Fitting a minibinder to a GCN5-related N-acetyltransferase

A proline, with its rigid ring and an isoleucine beside it, marks the site considered here on a GCN5-related N-acetyltransferase from Flavobacteriaceae. A short loop leads into this pair, and a nearby helix mixes hydrophobic side chains with glutamates. The structures and the direction of every change in binding come from computation, and no measurement confirms them.

The target's sequence is: MEFLISTDKDKLDIPKIHEEVASTYWGKGRSMEQTLMTIEKSVCFGMYAENGEQIAYTRIMTDGLVFAYIMDVVVFDPYKGKGLGKKLIKHILDRPDVSKVNTVALKTKDAHSFYETLGFKRIGDSEMWMSIDRVKYD

The starting minibinder has 86 residues: MSKKEKIRKKIERILKEIKQLFKEASGSDFERKLIVQYLRNVIEYNVRDPESFKIMMEVLKNFNSLTYDEAYKKLKKGFEAYLRAQ

The binder's second helix lies across the site, meeting the target from Lys9 to Pro15 and again at Met32, Leu36, Ile39 and Glu40. Its first helix rests against target Ser31, Met32, Glu33 and Leu36. Each design below is made from the best design so far and compared with it.

What does Y82D do in the binder's fourth helix, where Tyr82 has no lasting contact with the target? The design is about level by the score. The aspartate makes no lasting contact either, which probably explains why so different a side chain matters so little. The starting design stays in place.

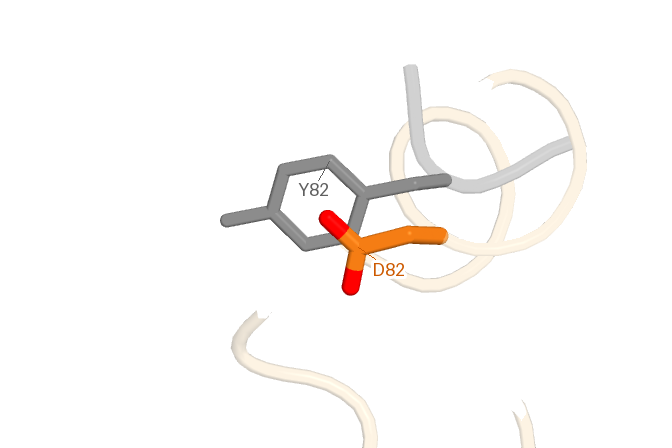
Y82D is shown with the old side chain in gray and the new one in orange; target residues, blue in these close-ups, are too distant to appear here. The close-ups each come from a single predicted structure, whose polar contacts are dashed; some don't hold up in repeat predictions, and the text doesn't count them.

What about Q37V in the second helix, where binder Gln37 hydrogen-bonds to the backbone of target Lys9, Asp10 and Leu12 and lies against Asp10 and Ile14? The result is a large predicted loss, and the binder can no longer be placed reliably on the target. Valine is short and its side chain cannot form hydrogen bonds, so it probably removes an anchor.

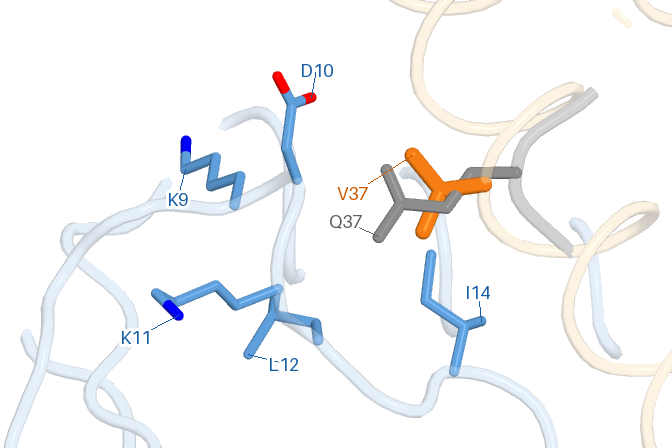
Q37V is shown with target Lys9, Asp10, Leu12 and Ile14.

How do F30L and Y45K fare together, given that binder Phe30 reaches from a loop to target Glu40, while Tyr45 touches and hydrogen-bonds to target Asp13? They bring a predicted gain, and both are carried forward in the best design so far. Leu30 still rests on Glu40, and Lys45 forms a salt bridge with Asp13. Pairing opposite charges is a plausible benefit, but neither substitution is tested alone, so the credit cannot be divided.

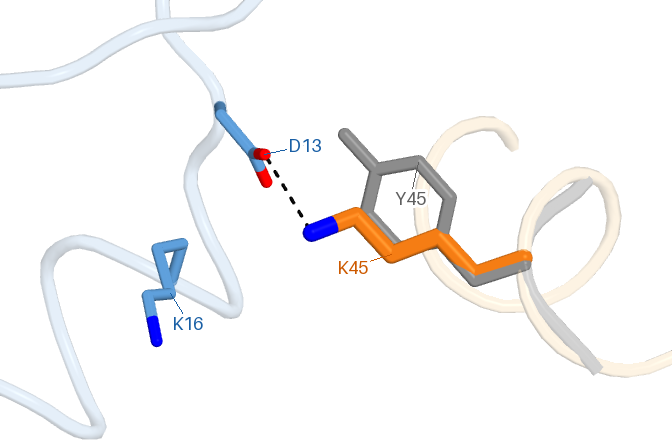
Y45K is shown with target Asp13 and Lys16.

Does K74L matter, when binder Lys74 sits in the fourth helix with no steady hold on the target? The design is inferior by the score, so lysine stays. Leu74 makes no steady contact either, and the interface offers no explanation for the loss.

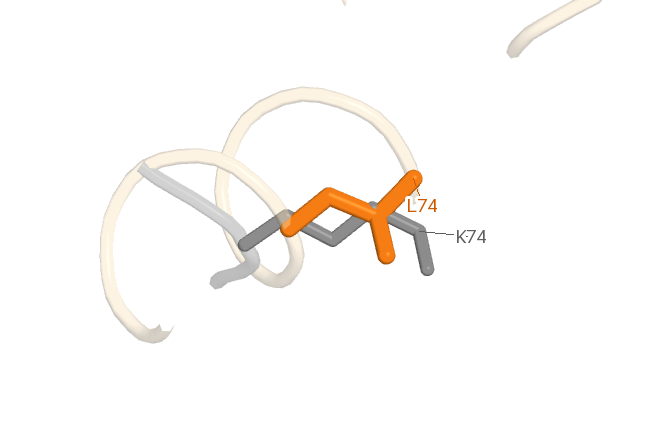
K74L is shown with no target residue near enough to draw.

What follows from L34N, at a second-helix leucine that nestles against target Leu36, Ile39 and Glu40? By the model, this design is far less likely to bind, and no dependable arrangement of the complex emerges. Asparagine is close to leucine in size, but its amide prefers water or hydrogen-bonding partners and is probably a poor match for this largely hydrophobic patch.

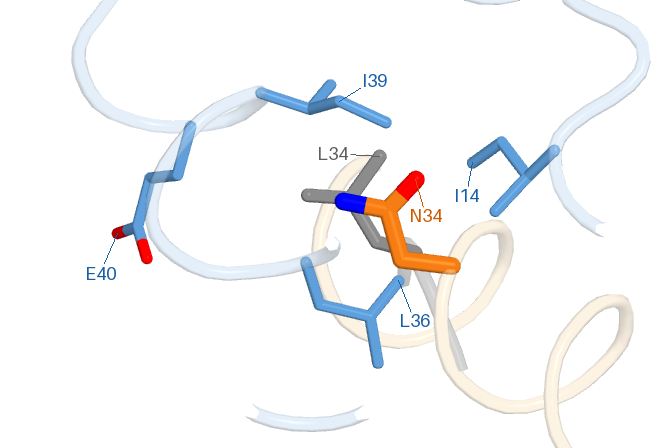
L34N is shown among target Ile14, Leu36, Ile39 and Glu40.

What if Q37K puts a lysine where the binder's glutamine bonds to the backbone of target Lys9, Asp10 and Leu12? A loss is predicted. Lys37 still lies against Asp10 and Ile14, but its backbone hydrogen bonding is confined to Asp10. Lysine seems to have the reach without the geometry of glutamine's amide, which can both donate and accept hydrogen bonds.

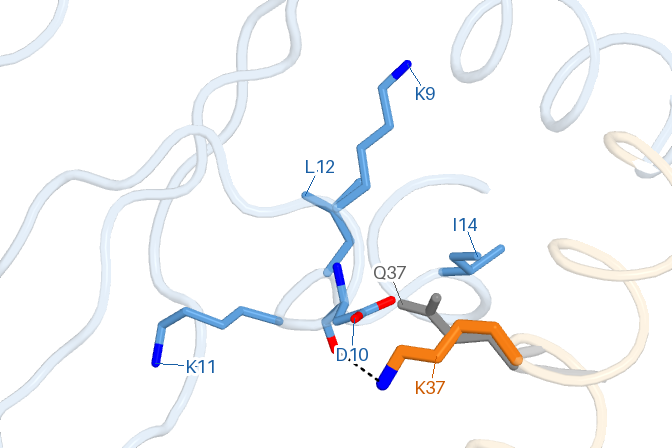
Q37K is shown beside the target stretch from Lys9 to Leu12, along with Ile14.

How does the binder respond to I35V with N41K, where Ile35 only grazes target Leu36, and Asn41 hydrogen-bonds to the backbone of target Ile14 and touches Pro15? By the score the pair is inferior, and neither substitution is kept. Val35 grazes Leu36 as before, while Lys41 lies against Asp13 and Pro15 without the backbone bond. Losing that bond may be the cost, although the valine could contribute.

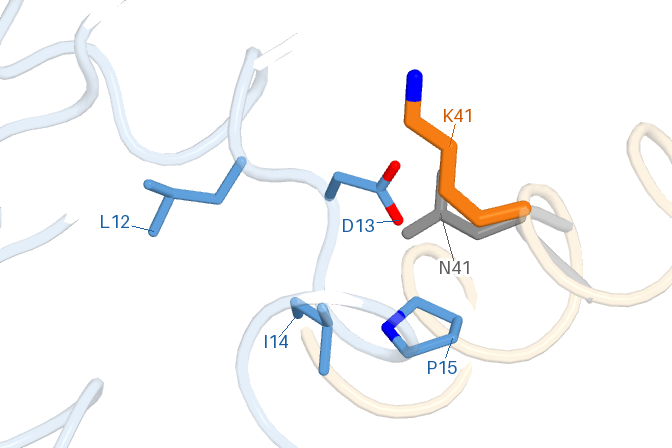
N41K is shown with target Leu12, Asp13, Ile14 and Pro15.

And N41Q alone, which lengthens the same asparagine at target Ile14 and Pro15 by one carbon? This gives a large predicted gain and becomes the best design so far, with Gln41 joining Leu30 and Lys45. The glutamine hydrogen-bonds to the backbone of Leu12 as well as Ile14, and it rests against Asp13 and Pro15. The extra length apparently lets the same amide chemistry reach more of the target's loop, where backbone groups can be free to take a partner.

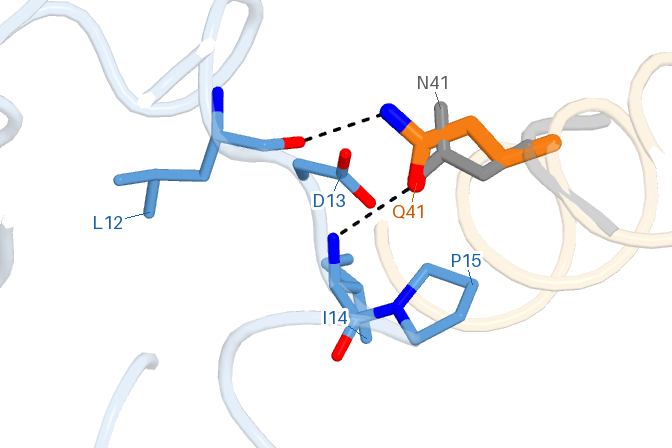
N41Q is shown beside the target stretch from Leu12 to Pro15.

What comes of Y38F, which removes the hydroxyl from a binder tyrosine lying against target Ile14, Pro15 and Met32? The model finds this design less likely to bind. Phe38 touches the same residues, so the contacts do not account for the difference. The hydroxyl may help in some subtler way, and tyrosine is retained.

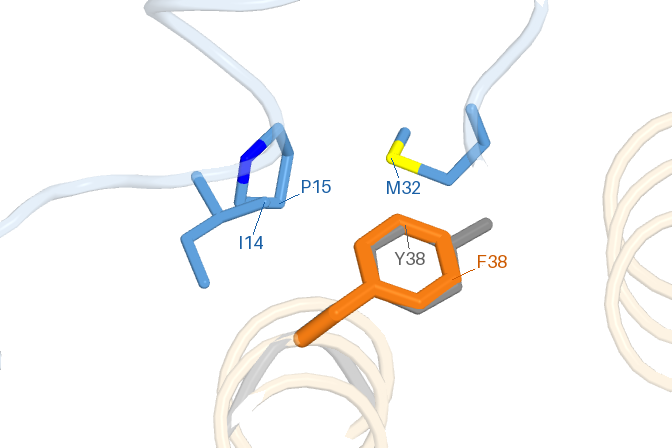
Y38F is shown with target Ile14, Pro15 and Met32.

What happens with E24W in the first helix, where binder Glu24 hydrogen-bonds to target Ser31 and presses against the similarly charged Glu33? The predicted loss is large. Trp24 still touches Glu33 and removes the pairing of negative charges, but the bond to Ser31 is gone. That bond may be worth more than the repulsion costs, or the bulky ring may fit this polar spot badly.

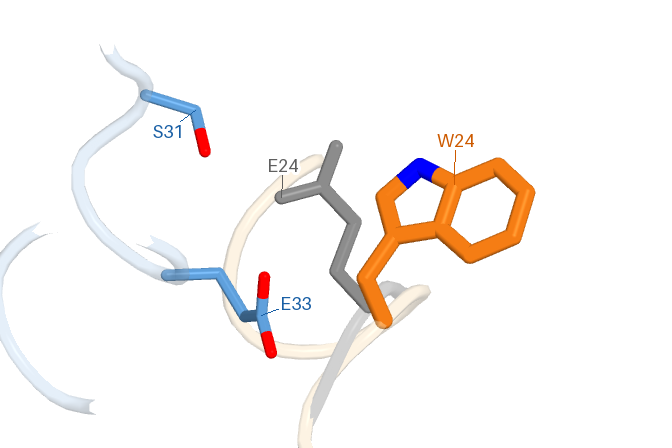
E24W is shown with target Ser31 and Glu33.

Where does Q37N lead, shortening the binder amide that bonds to the backbone of target Lys9, Asp10 and Leu12? It leads to a design that is far inferior by the score. Asn37 hydrogen-bonds to Asp10, but the backbone network and the contact with Ile14 disappear. Taken with the valine and lysine results, this suggests that the position needs both an amide and the length to deliver it.

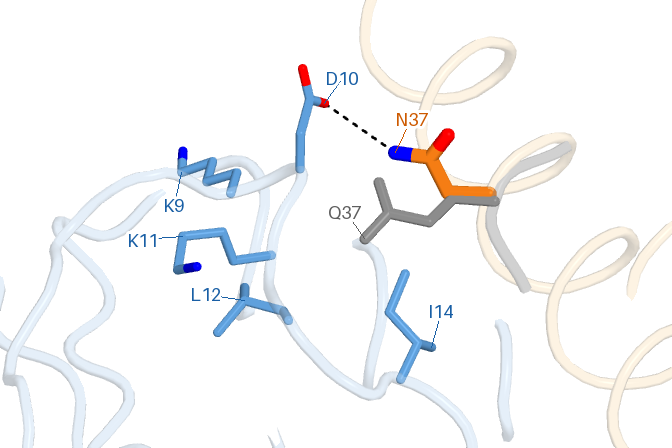
Q37N is shown with target Lys9, Asp10, Leu12 and Ile14.

What does Y38V do, setting a small branched side chain where the binder's ring covers target Ile14, Pro15 and Met32? It makes binding much less likely, by the model. Val38 reaches Ile14 and Met32 but misses Pro15. In the first helix, binder Glu17 also loses target Met32 and Leu21 loses Leu36, so the ring may help seat the neighboring parts of the interface.

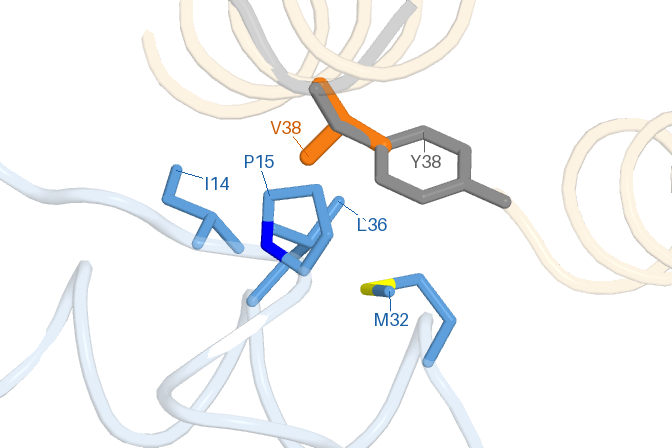
Y38V is shown among target Ile14, Pro15, Met32 and Leu36.

How about I35V with Q41F, changing both the isoleucine that brushes target Leu36 and the glutamine bonded to the backbone of target Leu12 and Ile14? Together they produce a large predicted loss. Val35 still brushes Leu36, and Phe41 lies against Leu12, Asp13 and Pro15 without hydrogen bonds. Binder Ser28 also loses a hydrogen bond to target Glu40. The missing backbone bonds are a likely cause, though the effect of I35V cannot be separated out.

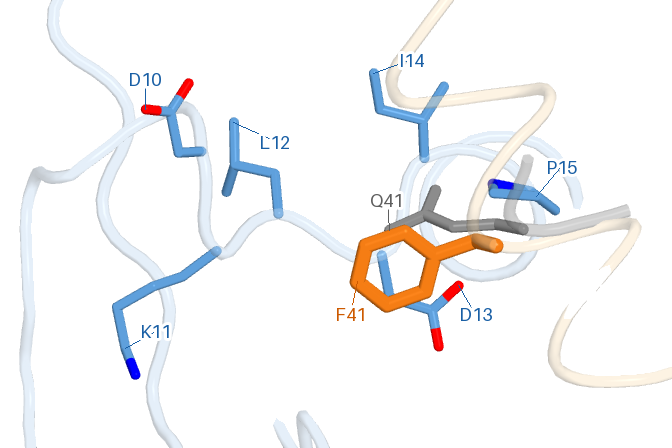
Q41F is shown beside the target stretch from Asp10 to Pro15.

What is the effect of E24F with V42I, when binder Glu24 bonds to target Ser31 beside Glu33, and Val42 only just reaches target Pro15? The design scores as inferior to the best design so far. Ile42 now sits properly against Pro15, while Phe24 touches Glu33 without bonding to Ser31. The parallel with tryptophan points toward the lost hydrogen bond, but this pair leaves the isoleucine's own effect unknown.

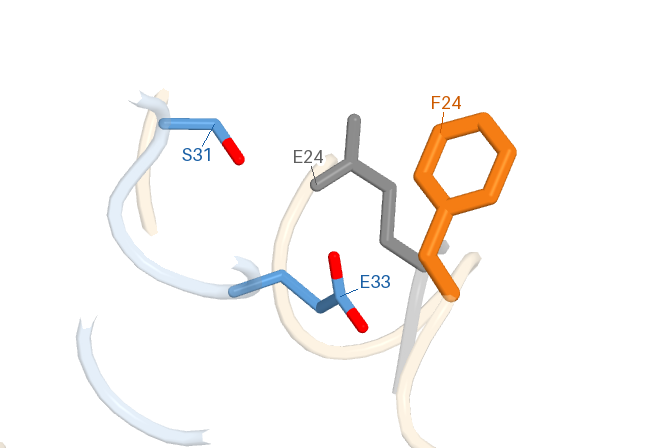
E24F is shown with target Ser31 and Glu33.

With Gln41 now in place, how does Q37K fare as a replacement for the glutamine on the backbone of target Lys9, Asp10 and Leu12? Here the predicted loss is large. Lys37 touches Asp10 and Ile14 and forms a salt bridge with Asp10, but it makes no backbone bonds, and binder Ser28 loses its bond to target Glu40. A charge pair appears to be poor compensation for the backbone network.

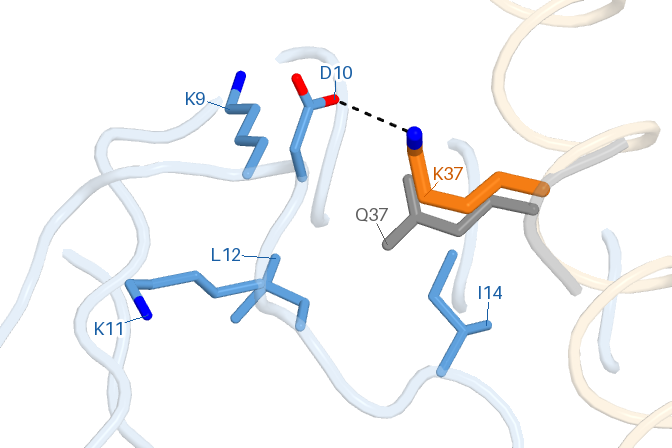
Q37K is shown with target Lys9, Asp10, Lys11, Leu12 and Ile14.

What does I35E change, given that binder Ile35 has only glancing contact with target Leu36? By the model, the design is far less likely to bind, and its position on the target becomes uncertain. So light a contact hardly explains this. A charge here may disturb the packing of the binder's own helices, or sit badly near the target's hydrophobic and acidic side chains.

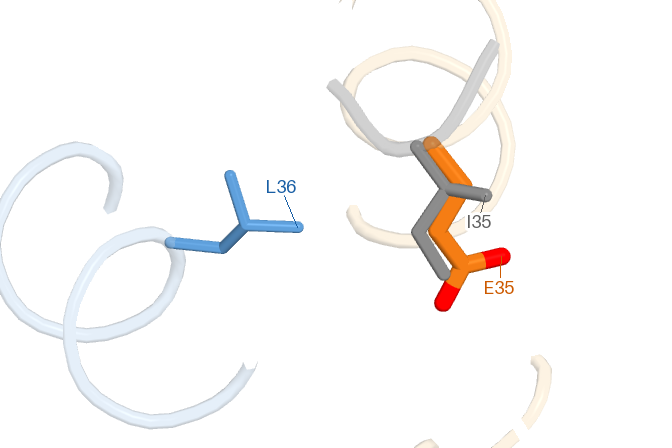
I35E is shown near target Leu36, with the variant laid onto the earlier design's pose.

What about D29G, in the loop between the binder's first and second helices, where Asp29 makes no lasting target contact? This design is superior by the score and becomes the best design so far. Gly29 has no lasting contact either, but its neighbors shift. Binder Ser28 now hydrogen-bonds to target Glu33 in place of Glu40, and Leu30 gains contact with target Glu33 and Leu36. Binder Glu31 is no longer close to the like charge of Glu33, while Leu34 gives up its contact with Leu36. Glycine's flexibility may let the loop settle differently, and removing a negative charge near an acidic helix may also help.

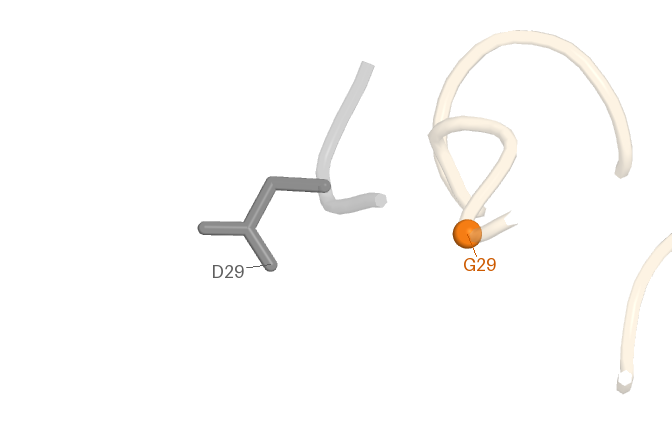
D29G is shown with the old binder laid onto the new pose and no target residue near enough to draw.

How does Y38V fare alongside Gly29, now that binder Tyr38 touches target Leu36 as well as Ile14, Pro15 and Met32? The score places it far below the best design so far. Val38 keeps all these partners, but binder Glu17 again loses Met32. A small side chain can touch the same residues as a large one while filling less of the space between them, which is probably the trouble here.

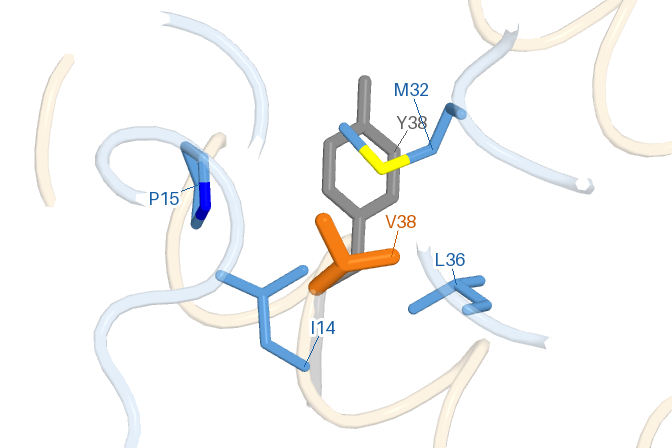
Y38V is shown with target Ile14, Pro15, Met32 and Leu36.

Does I55M make a difference in the third helix, where binder Ile55 has no steady contact with the target? There is essentially no predicted change. Met55 likewise stays out of the interface, and one hydrophobic side chain presumably serves about as well as the other. The substitution is not kept.

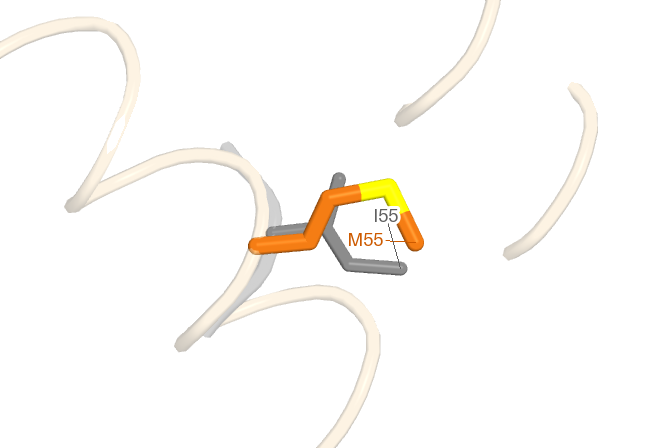
I55M is shown with no target residue close enough to appear.

The best design overall carries D29G, F30L, N41Q and Y45K. It is far superior to the start by the score, and its interface is predicted with confidence.

Its sequence is: MSKKEKIRKKIERILKEIKQLFKEASGSGLERKLIVQYLRQVIEKNVRDPESFKIMMEVLKNFNSLTYDEAYKKLKKGFEAYLRAQ

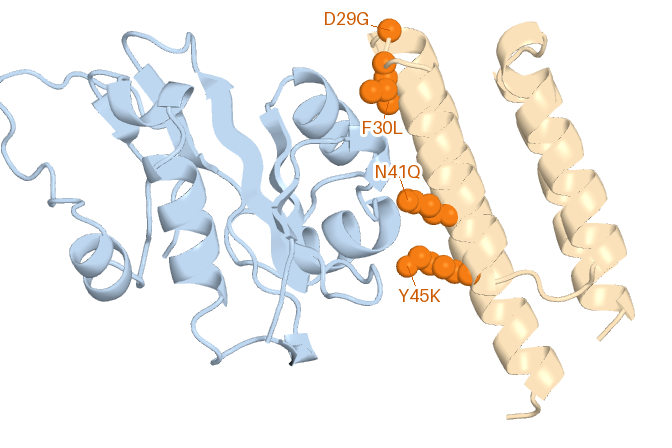
The whole final complex is shown with the target in pale blue, the binder in pale orange and the side chains that differ from the start as orange spheres.

What, then, does this target want from a binder? The predictions favor glutamines at binder positions 37 and 41, whose amides reach the target's backbone between Lys9 and Ile14. They also favor hydrophobic packing alongside, with leucine at 34 against target Ile39 and tyrosine at 38 over target Ile14, Pro15, Met32 and Leu36. Around this center, the preferred design pairs binder Lys33 and Lys45 with target Asp10 and Asp13, keeps Glu24 bonded to target Ser31, and has a glycine at 29 next to a leucine that lies on the target's helix. Of these, Lys33 is never varied, and Leu30 and Lys45 are tested only together.

The predictions argue against shortening either glutamine or trading its amide for a charge or a hydrophobic group, and against an asparagine at 34, a smaller side chain at 38, an aromatic ring at 24 or a negative charge at 35. Positions without target contact call for care too, as Lys74 shows. Above all, they favor amides long enough to bond to the target's backbone, with well-filled hydrophobic contacts beside them.